The target was the beta chain of mitochondrial propionyl-CoA carboxylase, the enzyme that converts propionyl-CoA to methylmalonyl-CoA. The site lay along a target helix bearing both hydrophobic and charged side chains, and took in the loop that follows it and several neighbouring segments.

Target sequence: SALNTSVTTCLAFLFWQRNVLASGVIPQISLIMGPCAGGAVYSPALTDFTFMVKDTSYLFITGPDVVKSVTNEDVTQEELGGARTHTTMSGVAHRAFENDVDALCNLREFFNYLPLSNQDPAPICECHDPSDRMVPELDTIVPLESTKAYNMVDIIHSVIDEREFFEIMPNYAKNIVVGFARMNGRTVGIVGNQPKVASGCLDINSSVKGARFVRFCDAFNIPLITFVDVPGFLPGTAQEYGGIIRHGAKLLYAFAEATVPKVTVITRKAYGGAYDVMSSKHLCGDINYAWPTAEIAVMGAKGAVEIIFKGHENVEAAQAEYIEKFANPFPAAVRGFVDDIIQPSSTRARICCDLDVLASKKVQRPWRKHANIPL

Starting minibinder, 66 residues: MKNYEFDLDIYPEQYGDEKVYLLEAELIDDDGETLVNEIAIATTREEVRAFIDKVFDLAIEAIKRS

Structure prediction before any mutation:
């Protein structure tokens, strides 16, 4: 059938103000099922989540003909503003679905994770997955070799209720994993570094992705569970000139600002500023656990060895000695930055218990009209 | 191929000490025809969830029939 879209400027202004005023008051979700162009693209951009339907939905300010005329680029509608482009390249869309029915089915499920307003607690559903379920496979999931990758999603699946994880932006900034799950029936927001992508380093795009997700959870009373395996921020002029300081500060700001329960589990690397940013005690994290495999340090072992053990003939041996002596989790636990060193198999049981204890957490903050988060 | 616009609004409202939810859902096709138009008032999350389930069922059914 032919597309019949009509956008009136007057109606558009009315909806934009509604979106802005409702931000942080009610969850707002846009589902793009067909073409959306020009000024109309701002309505979904103002909402908390934008979902798109593959192959039938398009989202762009200016169409392919204008792009050809102005920049001499030959692009299709799909390449410019299709679901795949926006979920893999721009990060404008948070998920893409196969067709309209698939989208509506998933959206219905998605609503069940969310509170109805900023005044409602995170929903609690009936749960048949025991809260004290031990997960023995976690005791061996982190490789002995510190440089060997594993999939953080496997840890997430094993810890959460029924392995049901609604991942947000799974094909964008994949070095950070964010999404919704349940723990003993309670909706939680999950944040995790992904060792399989850029060794788990944070970068500009992952900082923005994480910050937006953390702020949403905080605005709507959704507890945050963070799994940390992060060696640092990605180095290089591309990141520095691109503004990694400004964008990394967004993630720091989001975690520091958040007053919902924050439970952190360090599975392996927790180095320097990236460690500080990832829901650490330095940013008022409520409970921070470490696995025995955790490596908590001001800088990575390689960097420390190059400074402290300058001229050492066997750098690998110096690194191993540094990790064993200084990066293990016991010094951080002694200093109070890690609340306990736990058996990985107990992780689910500990988190479920903590969320029950933290359910009554209240933090009173001074009134302000709004914050000025780094943009 | 048909295109749709789906809107679901759940808006909290305070009447004295009573909190209610104003519920509105609409599905419109690319010919401008309204396929789903549901309005309700709810006082509990369970009632809101029932409305959501109903509206999504209606929308899915309408799309399958198109």
């Amino acid at each position: 059938s032919a597309l019949n879209t009509s956008v009136t400027t007057c109606l558009a202004f009315l909806f934009w103000q509604r979106n802005v005023l409702a931000s942080g008051v009610i969850p707002q979700i846009s589902l793009i099922m067909g073409p959306c162009a020009g000024g109309a693209v701002y309505s979904p951009a103002l909402t908390d989540f934008t979902f798109m339907v593959k192959d039938t939905s398009y989202l762009f300010i200016t169409g392919p003909d204008v792009v050809k005329s102005v920049t001499n680029e030959d692009v299709t509608q799909e390449e410019l503003g299709g679901a795949r482009t926006h979920t893999t390249m721009s990060g404008v869309a948070h998920r893409a679905f196969e067709n309209d029915v698939d989208a509506l089915c998933n959206l219905r499920e998605f609503f069940n994770y969310l509170p109805l307003s900023n005044q409602d607690p995170a929903p609690i559903c009936e749960c048949h997955d025991p809260s004290d379920r031990m997960v023995p496979e976690l005791d061996t999931i982190v490789p002995l070799e510190s440089t060997k990758a594993y999939n953080m999603v496997d840890i997430i699946h094993s810890v959460i209720d029924e392995r049901e994880f609604f991942e947000i932006m799974p094909n964008y900034a994949k070095n950070i994993v964010v999404g919704f799950a349940r723990m003993n029936g309670r909706t939680v927001g999950i944040v995790g570094n992904q060792p399989k992508v850029a060794s788990g380093c944070l970068d500009i795009n992952s900082s923005v992705k994480g910050a937006r997700f953390v702020r949403f959870c905080d605005a709507f009373n959704i507890p945050l569970i963070t799994f940390v395996d992060v060696p640092g921020f990605l180095p290089g002029t591309a990141q520095e000139y691109g503004g990694i300081i400004r964008h990394g500060a967004k993630l720091l700001y989001a975690f520091a600002e958040a007053t919902v329960p924050k439970v952190t589990v360090i599975t392996r690397k927790a180095y320097g500023g990236a460690y500080d940013v990832m829901s650490s005690k330095h940013l008022c994290g409520d409970i921070n656990y470490a696995w025995p495999t955790a490596e908590i340090a001001v800088m990575g072992a390689k960097g420390a060895v190059e400074i402290i053990f300058k001229g050492h003939e066997n750098v690998e041996a110096a690194q191993a000695e540094y990790i064993e002596k200084f990066a293990n989790p016991f010094p951080a636990a002694v200093r109070g930055f890690v609340d306990d060193i736990i058996q990985p198999s107990s992780t689910r049981a500990r988190i479920c218990c903590d969320l029950d204890v933290l359910a009554s957490k209240k933090v009173q903050r001074p009134w302000r009209k709004h914050a000025n988060i780094p943009l | 191929m048909k295109n749709y616009e789906f809107d679901l609004d759940i808006y909290p409202e305070q009447y004295g000490d009573e909190k209610v939810y104003l519920l509105e859902a609409e599905l419109i096709d690319d010919d401008g025809e309204t396929l789903v138009n549901e309005i309700a008032i709810a006082t509990t999350r369970e009632e809101v969830r029932a409305f959501i389930d109903k509206v999504f069922d209606l929308a899915i059914e309408a799309i399958k029939r198109s």

All structures here were computed, and every change in binding is a prediction of how well a variant met the target, with nothing measured experimentally.

In the starting model, the binder's helix laid F56, I60, I63 and K64 along the target helix from D100 to F111, while binder D57 paired with target R108. The binder's first strand added hydrophobic contacts through Y4, F6, L8 and P12. At the target's loop, binder Y21, R45 and V48 gathered around L116, and binder K19 formed a salt bridge with D120. Each candidate was built on and compared with the reference, meaning the best design up to that point.

With N3→F, predicted binding was essentially unchanged. In the binder's N-terminal loop, N3 had rested against target G34, and the phenylalanine reached P35 as well. An aromatic ring can sit comfortably against proline, but this extra contact apparently counted for little, and the starting design remained the reference.

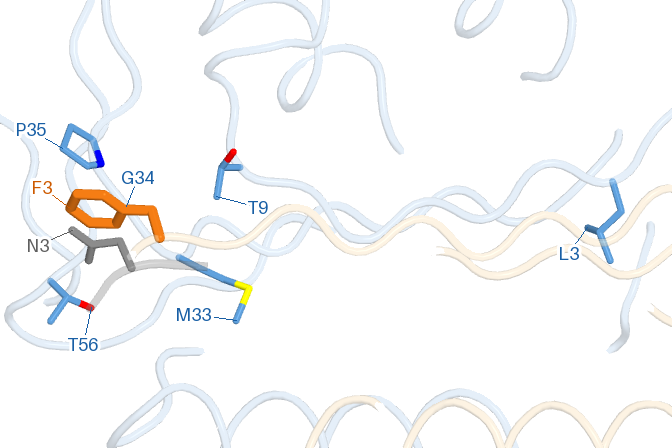
Binder N3→F near target M33, G34, P35 and T56, with the old side chain in gray, the new one in orange and target residues in blue. The close-ups each come from a single predicted structure, whose polar contacts are dashed; the text counts only contacts that most of the models share.

F56→E reduced predicted binding. From the binder's helix, F56 had nestled among target L104, L107, R108 and F111. The glutamate variant could not be placed reliably on the target, so its contacts were unknown. A charge in this largely hydrophobic patch was probably a poor exchange for the ring, even with target R108 nearby. F56 was retained.

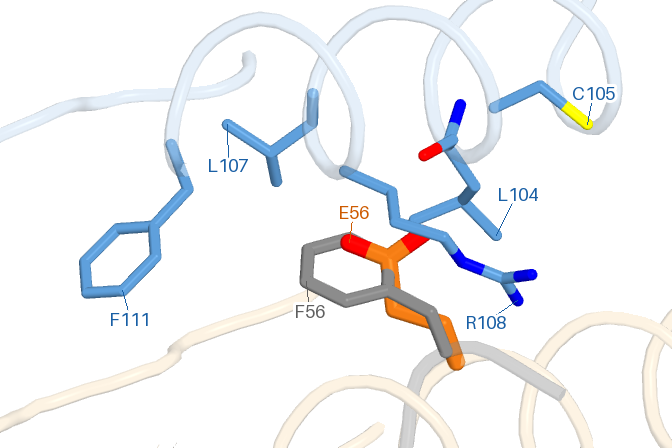
Binder F56→E with target L104, L107, R108 and F111.

Predicted binding also fell with I60→K, one helical turn along. The isoleucine had lain against target V101 and L104. Lysine still touched both and reached C105, but it brought a positive charge close to target R108, and the binder shifted position. Repulsion plausibly outweighed the added contact, and the substitution was dropped.

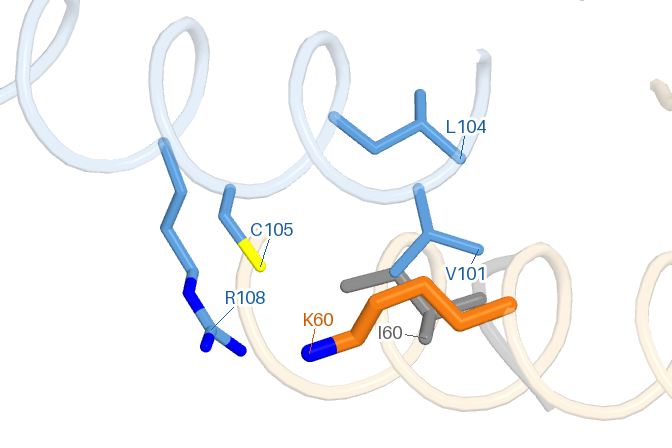
Binder I60→K with target V101, L104, C105 and R108.

The candidate I10→E/D53→N/D57→P showed greatly reduced predicted binding. Beforehand, I10 in the binder's first strand had only grazed target I26 and F111, while in the helix D53 had brushed target R108 and D57 had formed a salt bridge with it. No dependable arrangement of the complex emerged afterwards. Proline cannot make that salt bridge and tends to disrupt helices, and glutamate may have been unwelcome beside hydrophobic residues, but the effects could not be separated. None of the three was kept.

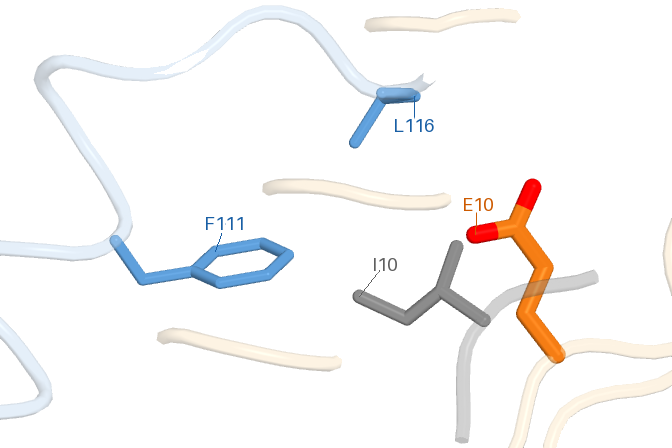
Binder I10→E with target F111 and L116.

Y11→E/Y21→F/R49→K improved predicted binding. In the first strand, Y11 had made no consistent contact, whereas E11 formed a salt bridge with target R18. In the second strand, F21 kept a ring against target L116 but gave up the tyrosine's hydrogen bond to D120. Helix position 49 only skimmed target N112 with either side chain. The new charge pair was one plausible source of the gain, although no substitution was tested alone. All three passed into the new reference.

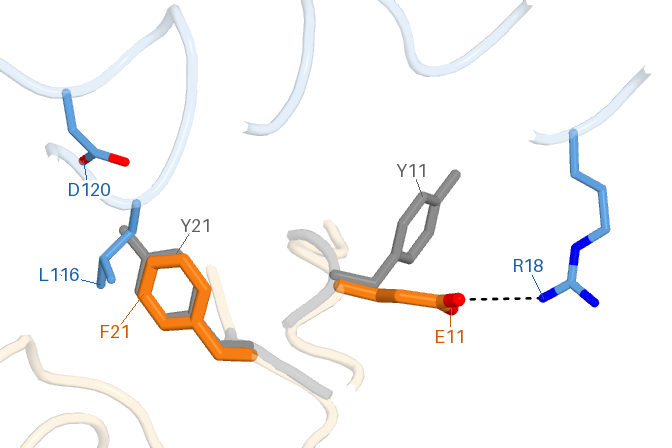
Binder Y21→F and Y11→E with target R18, L116 and D120.

On that reference, N3→Q left predicted binding about the same. The asparagine now lay only loosely against target M33, G34, P35 and T56, and glutamine made similarly faint contact with all but M33. Lengthening the amide side chain seemed to offer nothing useful, so N3 stayed.

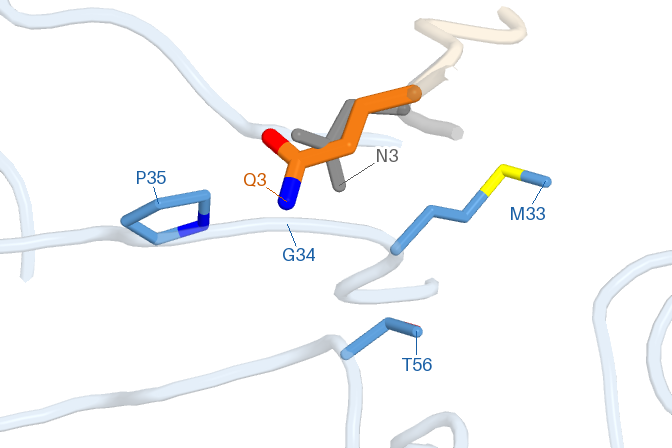
Binder N3→Q with target M33, G34, P35 and T56.

F21→S lowered predicted binding. The small serine hardly reached target L116, which the phenylalanine had covered. Elsewhere, binder R45 lost its own contact with L116, and binder Y4 came away from target M33. Since both tyrosine and phenylalanine had rested on this leucine, a large ring at position 21 probably helped to seat the surrounding interface. The reference kept F21.

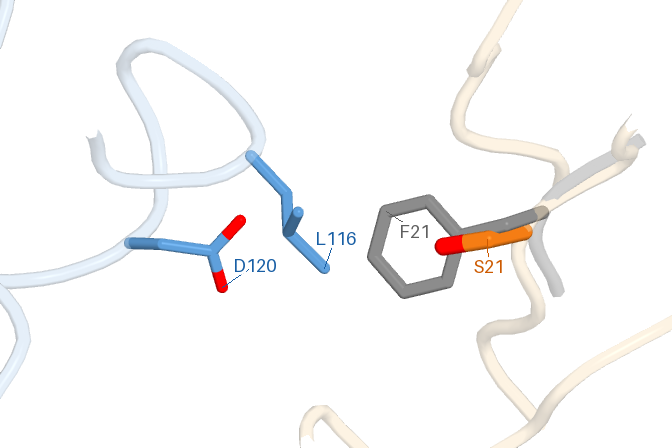
Binder F21→S with target L116 and D120.

Predicted binding improved with K19→R, in the same strand. Arginine preserved the lysine's salt bridge to target D120 and added a hydrogen bond to S117. Its broad guanidinium group can donate hydrogen bonds in several directions, which likely suited this polar stretch of the target's loop. This candidate became the reference.

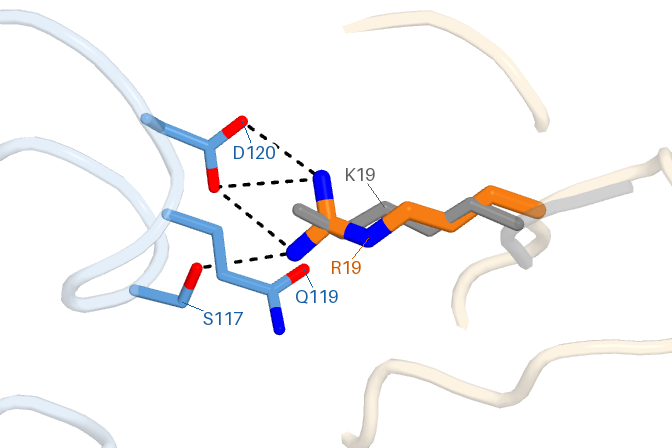
Binder K19→R with target S117, Q119 and D120.

N3→Q was tried again, now alongside R19, and made no appreciable difference to predicted binding. As before, light contacts with target G34, P35 and T56 persisted and the one with M33 disappeared. The substitution was not carried forward.

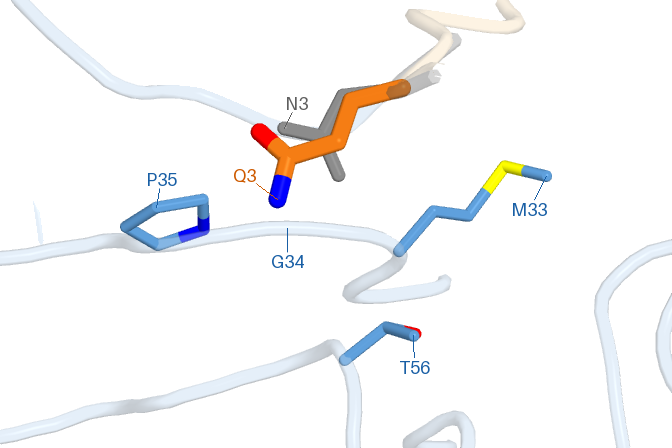
Binder N3→Q beside target M33, G34, P35 and T56.

For R45→Y/K49→R/R65→N, all in the binder's helix, predicted binding was reduced. R45 had donated a hydrogen bond to the backbone of target L114 and leaned on L116 and P123, and of these tyrosine kept only the L116 contact. R49 gained hydrogen bonds to the backbone of target F111 and L114, and binder I60 picked up target C105, while position 65 had no regular partner before or after. The gains may have failed to offset the losses at position 45, but this candidate alone could not establish that. The reference stood.

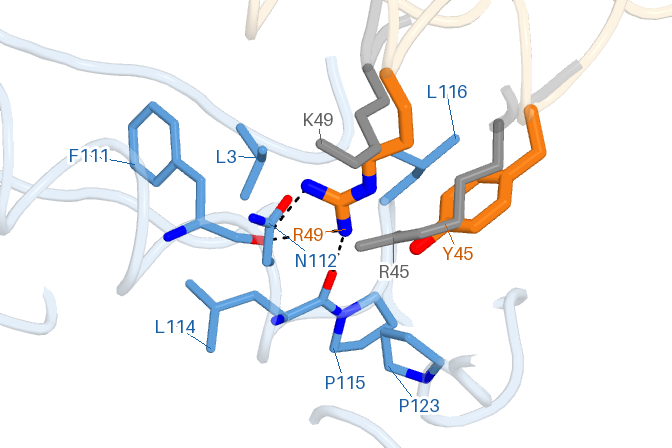
Binder R45→Y and K49→R with target F111, N112, L114, L116 and P123.

After E5→A, predicted binding was effectively unchanged. The glutamate, in the first strand, had made glancing contact with target T8 and T9, and alanine made none that persisted. That contact appeared dispensable, though with no gain from removing it, E5 remained.

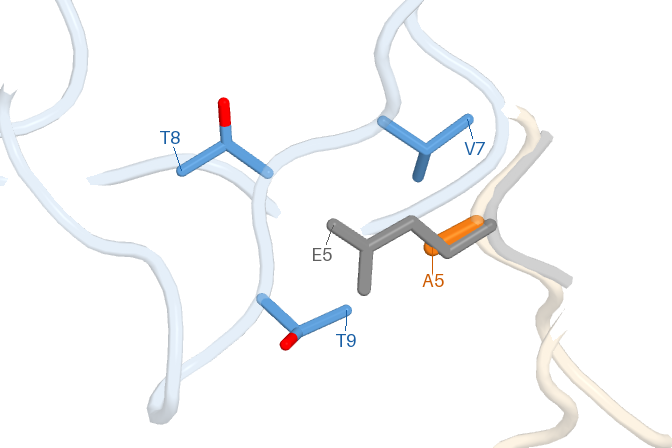
Binder E5→A with target V7, T8 and T9.

R45→Y on its own reduced predicted binding. Tyrosine again held on to target L116 while losing the L114 backbone hydrogen bond and the contact with P123. The binder moved, and a new hydrogen bond from its K49 to target N112 evidently did not compensate. Arginine probably fitted here because it combined a long stem for packing with a tip able to bond to a backbone carbonyl. R45 was kept.

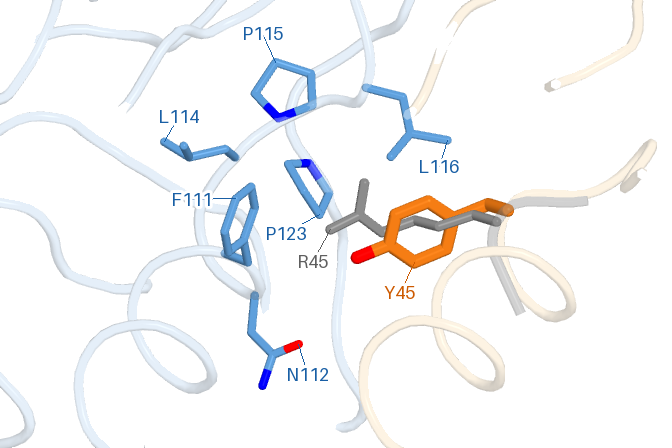
Binder R45→Y with target N112, L114, L116 and P123.

I52→W gave improved predicted binding. From the binder's helix, isoleucine had contacted target F111, whereas tryptophan spanned F111 and L116. Binder K49 also gained a hydrogen bond to target N112. The larger ring system likely filled space between the target's helix and loop, joining their hydrophobic patches, and the substitution was adopted.

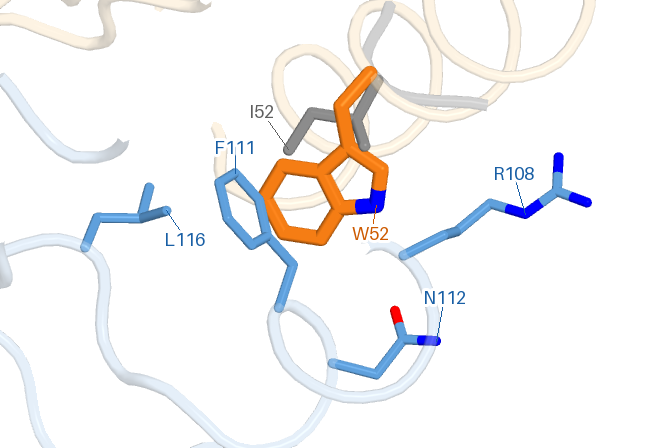
Binder I52→W with target R108, F111, N112 and L116.

The best design overall carried Y11→E/K19→R/Y21→F/R49→K/I52→W. Its predicted binding was greatly improved over the start, and its interface was modelled with confidence.

Final sequence: MKNYEFDLDIEPEQYGDERVFLLEAELIDDDGETLVNEIAIATTREEVKAFWDKVFDLAIEAIKRS

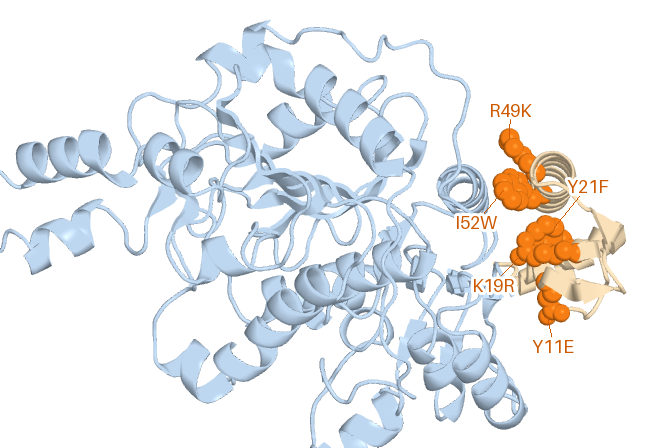
The whole final complex, with the target in pale blue, the binder in pale orange and the side chains that differ from the start as orange spheres.

Taken together, the predictions favored a binder that covered the target's hydrophobic surface from V101 and L104 through F111 to L116. On the binder's helix, this meant an aromatic F56, a nonpolar I60 and a bulky W52. On the strands, it meant a ring at position 21 against target L116, with F6, L8 and I10 also lying on the target helix in the final model.

Around that core, the predictions favored arginine at binder positions 19 and 45. In the final model, R19 engaged target S117, Q119 and D120, and R45 bonded to the backbone of target N112 and L114. Binder D57 kept its salt bridge with target R108, although its contribution was never isolated. The case for binder E11 was less certain, since its pairing with target R18 was not among the final contacts.

The substitutions tried at binder positions 3 and 5 made little difference. The predictions disfavored a negative charge at 56, a positive charge at 60 near target R108, a small polar residue at 21 and tyrosine at 45, and they strongly disfavored the combination that included glutamate at 10 and proline within the helix.